The target is the LOB domain of Arabidopsis thaliana LOB domain-containing protein 25.

Target sequence: SPCAACKFLRRKCTSDCVFAPYFPPEEPTKFANVHRIFGASNVSKILHEVAPHQREDAVNSLAYEAEARLKDPVYGCVGAISVLQRQVLRLQRELEETNADL

Starting antibody Fv, numbered sequentially along each chain: VH: EVQLVESGGGLVQPGRSLRLSCTASGFTFSEYWMSWVRQAPGKGLEWVAEIRNEEYGYHTEYAESVKGRFTISRDDSKSIVYLQMNSLRTEDTALYYCTRENFSYDSDDESIYWYMDVWGKGTTVTVSS VL: DIQMTQSPSSVSASVGDRVTITCRASQSSGGPVNWYQQKPGKAPKLLIYANDNLESGVPSRFSGSGSGTDFTLTISSLQPEDFASYFCQQLNFLYYTFGGGTKVEME

All structures and changes in binding are computed predictions, with no measurement to confirm them.

The replacement H:F103L, in CDR-H3, leaves predicted affinity about the same as that of the starting design, which remains the running best. H: and L: mark the heavy and light chains, and target residues have no prefix. The phenylalanine rests against K7, whereas leucine only grazes it. H:I112 also loses its packing with K7, and H:D109 its backbone hydrogen bond to K12, so these contacts appear dispensable here.

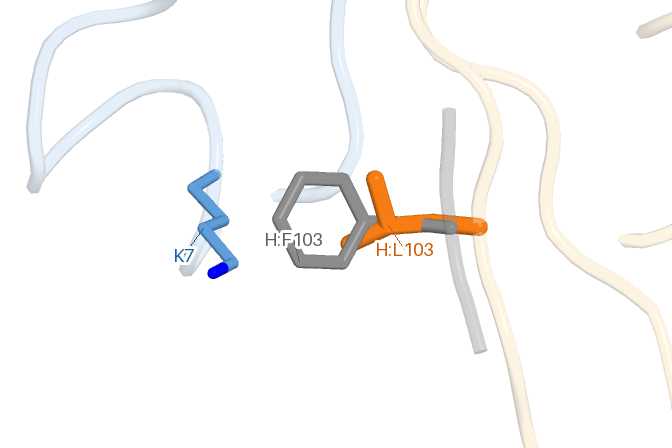
H:F103L beside target K7, with the old side chain in gray, the new one in orange and the target in blue. These views use one predicted model apiece and draw its polar contacts as dashes; some don't hold up in repeat predictions, and the text doesn't count them.

With L:F93P in CDR-L3, the mutant is predicted to bind far better and becomes the running best. The phenylalanine has no consistent contact with the target, and proline only brushes L9 and R10. Such light contact does not explain so large a gain. Because proline restricts the backbone, it may hold the loop in a shape suited to this surface.

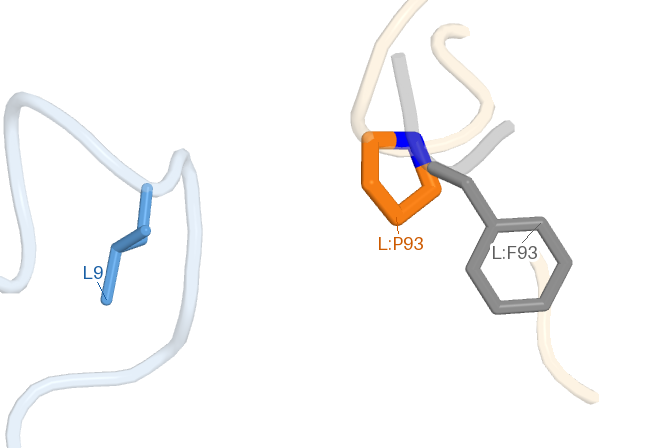
L:F93P with target L9.

H:W114D, in CDR-H3, has an essentially neutral predicted effect and is not retained. Tryptophan lies against K7 and R10, while aspartate gives up K7 but keeps R10 and forms a salt bridge with it. L:P93 gains a backbone hydrogen bond to R10, and contacts with C6, T14 and S15 disappear. Charge pairing plausibly offsets the lost packing.

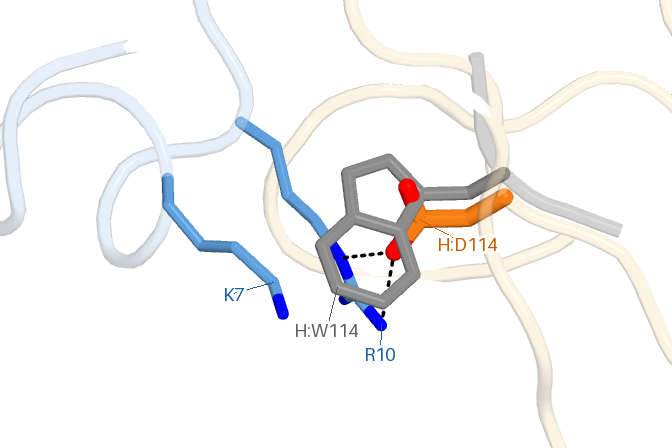
H:W114D with target K7 and R10.

Predicted affinity is lower with H:Y56W in CDR-H2, and the running best stands. Tryptophan keeps the tyrosine's contacts with K7, F8 and P28 and also reaches A4. Elsewhere, the H:G57 backbone gains a hydrogen bond to R36, and H:I112 loses contact with C6. These changes give no clear reason for the decline.

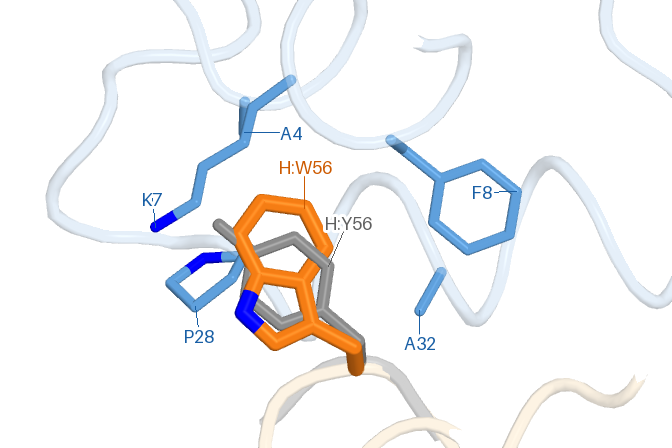
H:Y56W among target A4, K7, F8, P28 and A32.

A mutant combining H:R52E and H:Y56E in CDR-H2 with H:I112Q and H:W114Q in CDR-H3 is predicted to bind far worse and is discarded. It cannot be placed reliably on the target, so its contacts are unknown. In the running best, H:R52 hydrogen-bonds to the F8 backbone, and the other three residues together cover P2, C6, K7, F8, R10 and P28. Losing that bond and much nonpolar surface may be responsible, but no single replacement can be blamed.

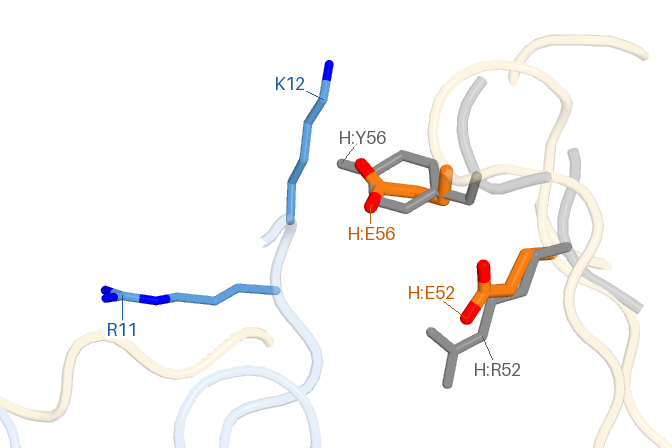
H:Y56E and H:R52E with target K12 and R11, the old binder superimposed on the new pose.

For H:S111Y, in CDR-H3, the predicted effect is positive, and the replacement joins L:P93 in the running best. Serine scarcely reaches K12, whereas tyrosine lies against both R11 and K12. H:E110 gains a salt bridge to K12 while losing its contacts with T14 and S15, and H:I112 leaves C6. The aromatic ring probably helps by offering a broad face to the long side chains of arginine and lysine.

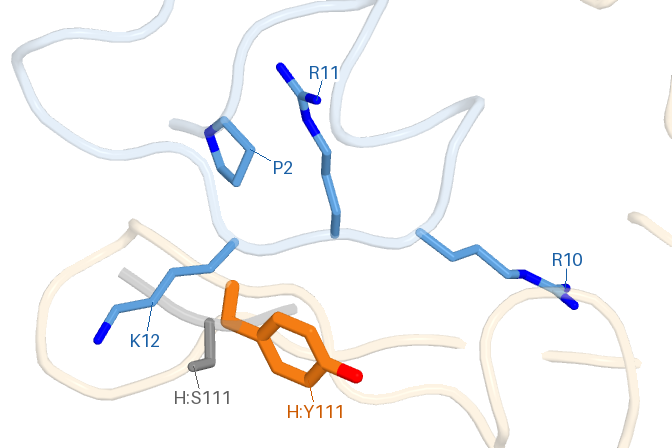
H:S111Y with target P2, R10, R11 and K12.

The CDR-H3 mutant H:Y105Q is predicted to bind worse, so tyrosine stays. The ring's packing against S1 and P2 gives way to a hydrogen bond from glutamine to S1. H:D109 picks up contacts with S1, but packing is lost between H:F103 and K7, H:E110 and K12, and H:W114 and R10. The new polar contacts apparently do not make up for a looser fit along the loop.

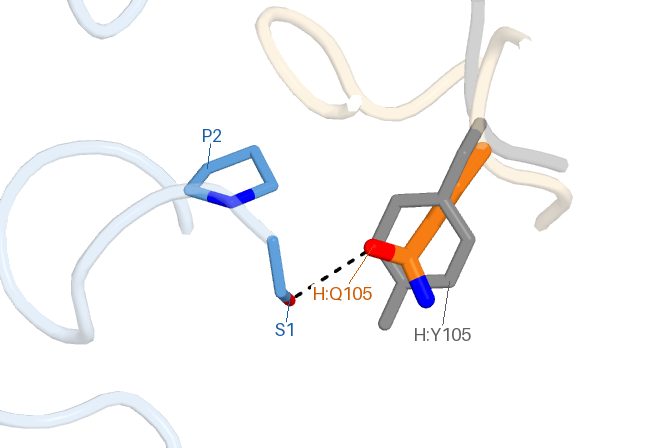
H:Y105Q beside target S1 and P2.

H:Y56I lowers predicted affinity and is set aside. In the running best, this CDR-H2 tyrosine hydrogen-bonds to K7 and sits against K7, F8 and P28. Isoleucine keeps F8 and P28 but loses both interactions with K7, and H:F103 also comes away from that lysine. A shorter side chain without a polar group seems unable to serve the whole patch.

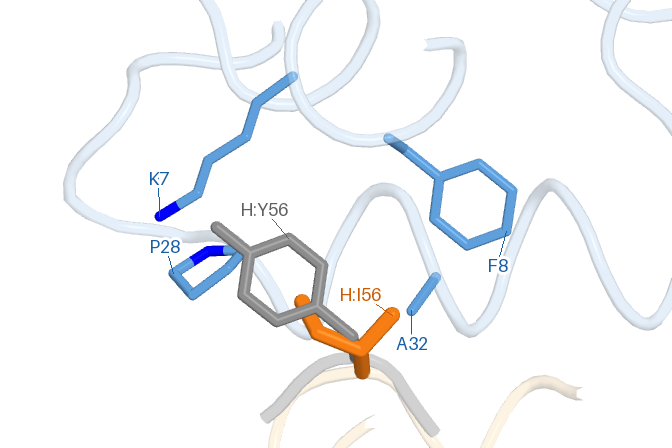
H:Y56I with target K7, F8, P28 and A32.

The predicted effect of H:E110Y, in CDR-H3, is strongly negative, and the running best is unchanged. Glutamate lies along K12 and forms a salt bridge with it. Tyrosine preserves the main-chain hydrogen bond with C13 but packs against S1 instead. H:Y56 loses F8, and H:F103 and H:W114 lose K7, although other residues gain contacts with S1 and R10. The likely cost is the departure from K12 together with this wider disturbance.

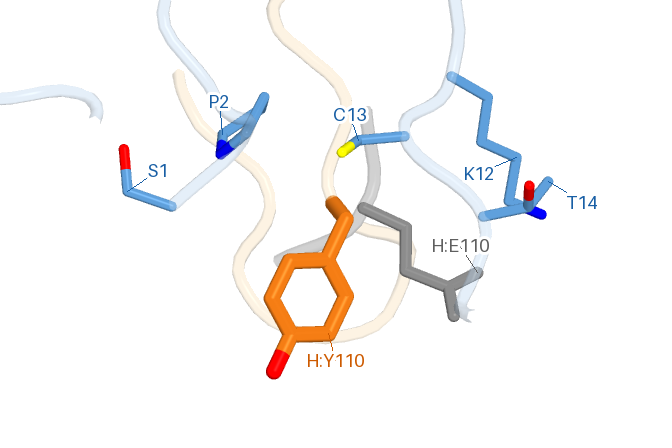
H:E110Y with target S1, P2, K12, C13 and T14.

With H:H59V in CDR-H2, predicted affinity is lower, and histidine is kept. Both side chains contact F8, and the only other change is added packing between H:E110 and C13. The contacts do not account for the result, though a flat histidine ring may suit F8 better than a small branched side chain.

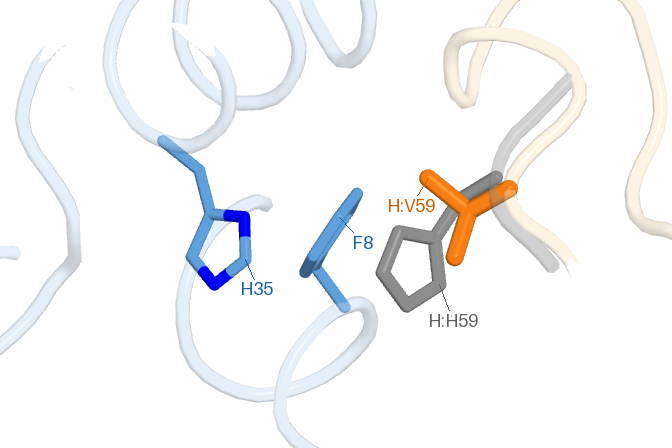
H:H59V beside target F8 and H35.

H:Y56W, now made in the running best that carries H:Y111, leaves predicted affinity about level and is not adopted. Tryptophan again covers A4, K7, F8 and P28, but lacks the tyrosine's hydrogen bond to K7. L:Y96 gains packing and a hydrogen bond with R10. Gains and losses may cancel here, and in neither background does the larger ring offer an advantage.

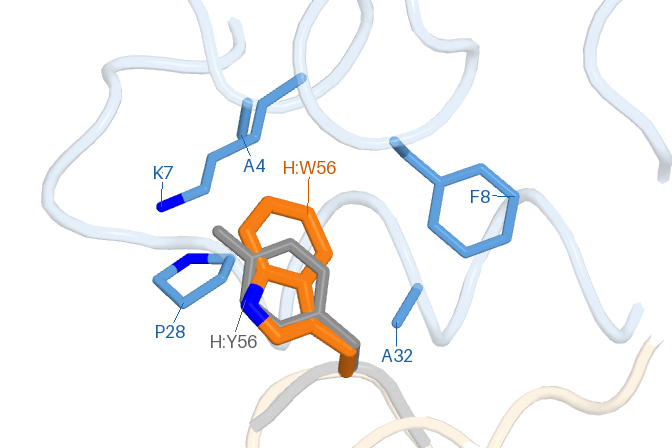
H:Y56W with target A4, K7, F8, P28 and A32.

The CDR-H3 mutant carrying H:Y105E, H:D109G, H:E110R and H:I112Y is predicted to bind better, and all four replacements enter the running best. H:E105 hydrogen-bonds to S1 and, unlike the earlier glutamine, keeps the packing against S1 and P2. H:G109 only skims those residues, as the aspartate does. H:R110 gives up the K12 salt bridge but still lies along K12 and keeps the main-chain bond with C13, adding contact with S15 and a further hydrogen bond to the C13 backbone. H:Y112 covers P2 and K7, as isoleucine does. The loop may fit better as a whole, but this mutant cannot separate the contributions.

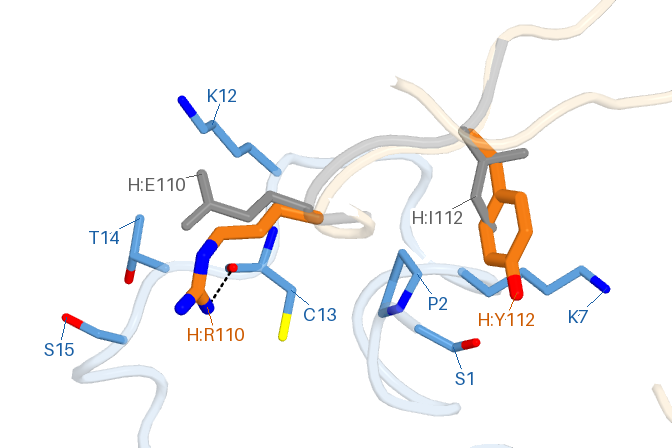
H:E110R and H:I112Y with target S1, P2, K7, K12, C13, T14 and S15.

H:R110D makes little difference to predicted affinity, so arginine remains. Aspartate forms a salt bridge with K12 and keeps both the K12 packing and the main-chain bond with C13. It lacks arginine's S15 contact and extra hydrogen bond. The two sets of interactions appear roughly interchangeable despite the opposite charges.

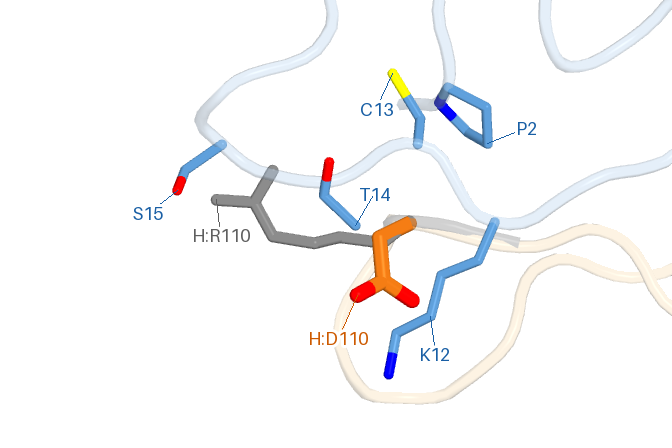
H:R110D with target P2, K12, C13, T14 and S15.

The H:Y111W mutant is predicted to bind about as well as the running best, which keeps its tyrosine. Both rings rest against R11 and K12, and no other contact changes. Together with the earlier gain over serine, this suggests that a broad side chain matters more here than the particular ring.

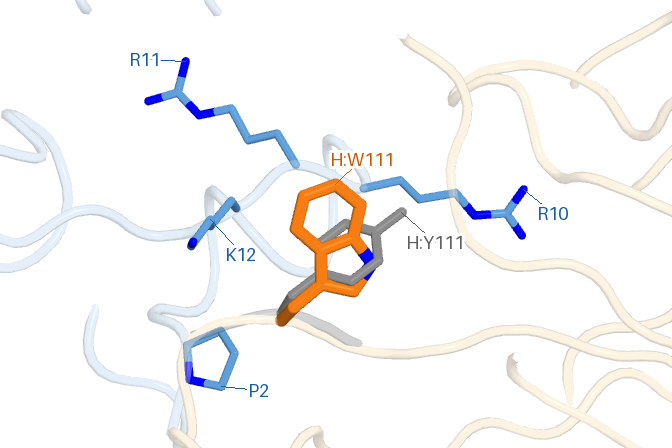
H:Y111W among target P2, R10, R11 and K12.

Together, H:W33Y, H:R110V, L:L91Y and L:P93D have a negative predicted effect, and none is carried forward. H:W33 in CDR-H1 and L:L91 in CDR-L3 both press against R10, which the two tyrosines hardly reach. H:V110 keeps K12 and the main-chain bond with C13 but loses arginine's additional contacts, and L:D93 only brushes F8, L9 and R10. H:Y56 shifts from K7 toward A4 and A32. Looser packing around R10 and removal of the proline are both plausible causes, but neither is isolated.

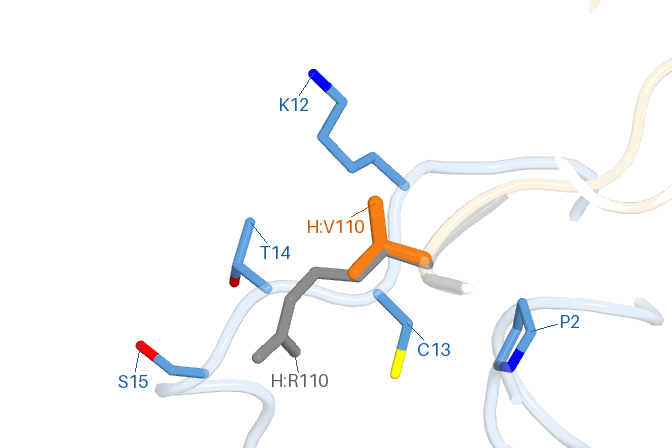
H:R110V with target P2, K12, C13, T14 and S15.

Predicted affinity is far lower for H:R52W alone, and the replacement is rejected. The CDR-H2 arginine hydrogen-bonds to the F8 backbone, despite lying near the like-charged R10. With tryptophan, no dependable binding pose emerges. The hydrogen bond may outweigh any repulsion, or the bulky ring may simply not fit.

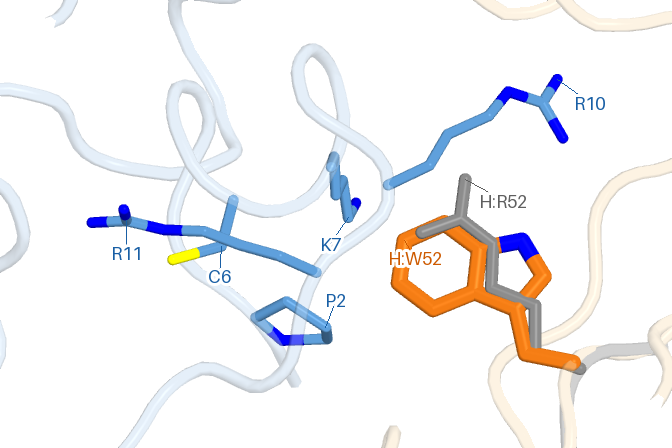
H:R52W with target P2, C6, K7, R10 and R11, the old binder overlaid on the new pose.

H:R110E restores the original glutamate with no appreciable predicted effect, and the running best keeps arginine. The K12 salt bridge returns in place of the S15 contact and the extra bond to C13, and L:Y96 gains a hydrogen bond to R10. The earlier gain from four CDR-H3 replacements therefore probably arises among the other three. Arginine, aspartate and glutamate all pack against K12, which tyrosine at this position fails to do.

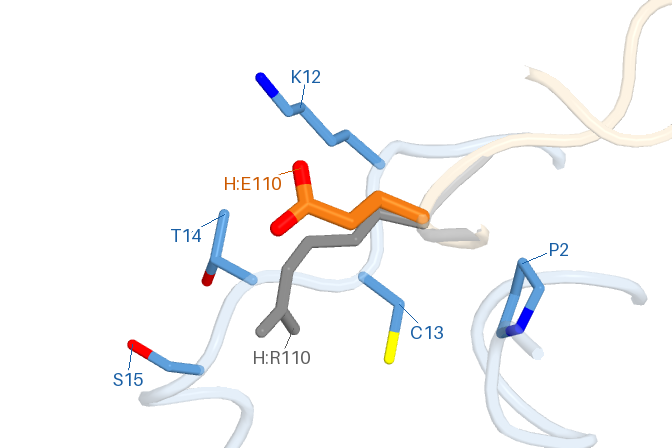
H:R110E with target P2, K12, C13, T14 and S15.

The mutant with H:R52W and H:H59W in CDR-H2 and H:F103Y and H:Y112F in CDR-H3 is predicted to bind far worse and is dropped. The replaced residues engage F8, K7 and P2, but the new pose is too uncertain for its contacts to be interpreted. H:R52W alone produces a similar loss and could be sufficient, so little can be inferred about the other three.

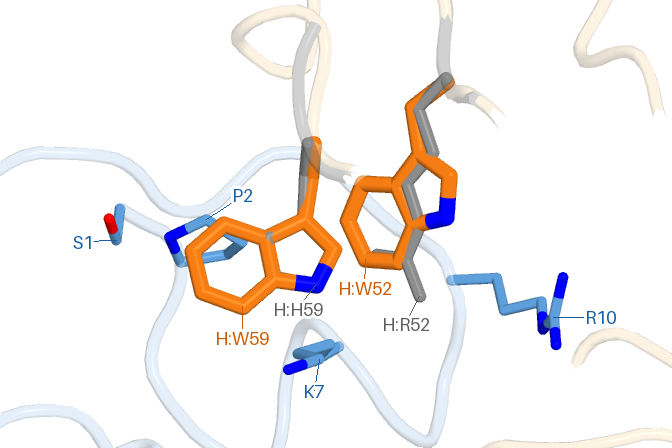
H:R52W and H:H59W with target S1, P2, K7 and R10, the old binder superimposed on the new pose.

The best design overall carries L:F93P, H:Y105E, H:D109G, H:E110R, H:S111Y and H:I112Y. It is predicted to bind far better than the starting design, and its interface is modelled with confidence.

Final sequence: VH: EVQLVESGGGLVQPGRSLRLSCTASGFTFSEYWMSWVRQAPGKGLEWVAEIRNEEYGYHTEYAESVKGRFTISRDDSKSIVYLQMNSLRTEDTALYYCTRENFSEDSDGRYYYWYMDVWGKGTTVTVSS VL: DIQMTQSPSSVSASVGDRVTITCRASQSSGGPVNWYQQKPGKAPKLLIYANDNLESGVPSRFSGSGSGTDFTLTISSLQPEDFASYFCQQLNPLYYTFGGGTKVEME

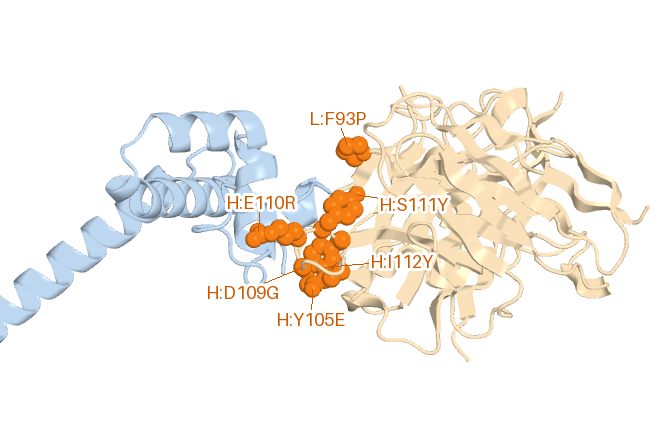
The final complex, with the target in pale blue, the binder in pale orange and side chains that differ from the start as orange spheres.

The predictions favor a binder that meets the target's basic stretch from K7 to K12 with aromatic surfaces and well-placed acids. R10 forms salt bridges with H:E50 and H:E101, neither of which is varied, and is flanked by H:W33, L:L91 and H:W114, where aspartate is also tolerated. Around K7, F8 and P28, the preferred residues are H:R52 for its bond to the target backbone, H:Y56 for its ring and hydroxyl, and H:H59 against F8.

The clearest individual gains in predicted affinity come from proline at L:93 and an aromatic ring at H:111 against R11 and K12. H:110 accepts either charge in side chains that stay against K12, while H:105 appears to need one that still covers S1 and P2. The predictions argue against tryptophan at H:52, tyrosine at H:110, isoleucine at H:56, valine at H:59 and glutamine at H:105.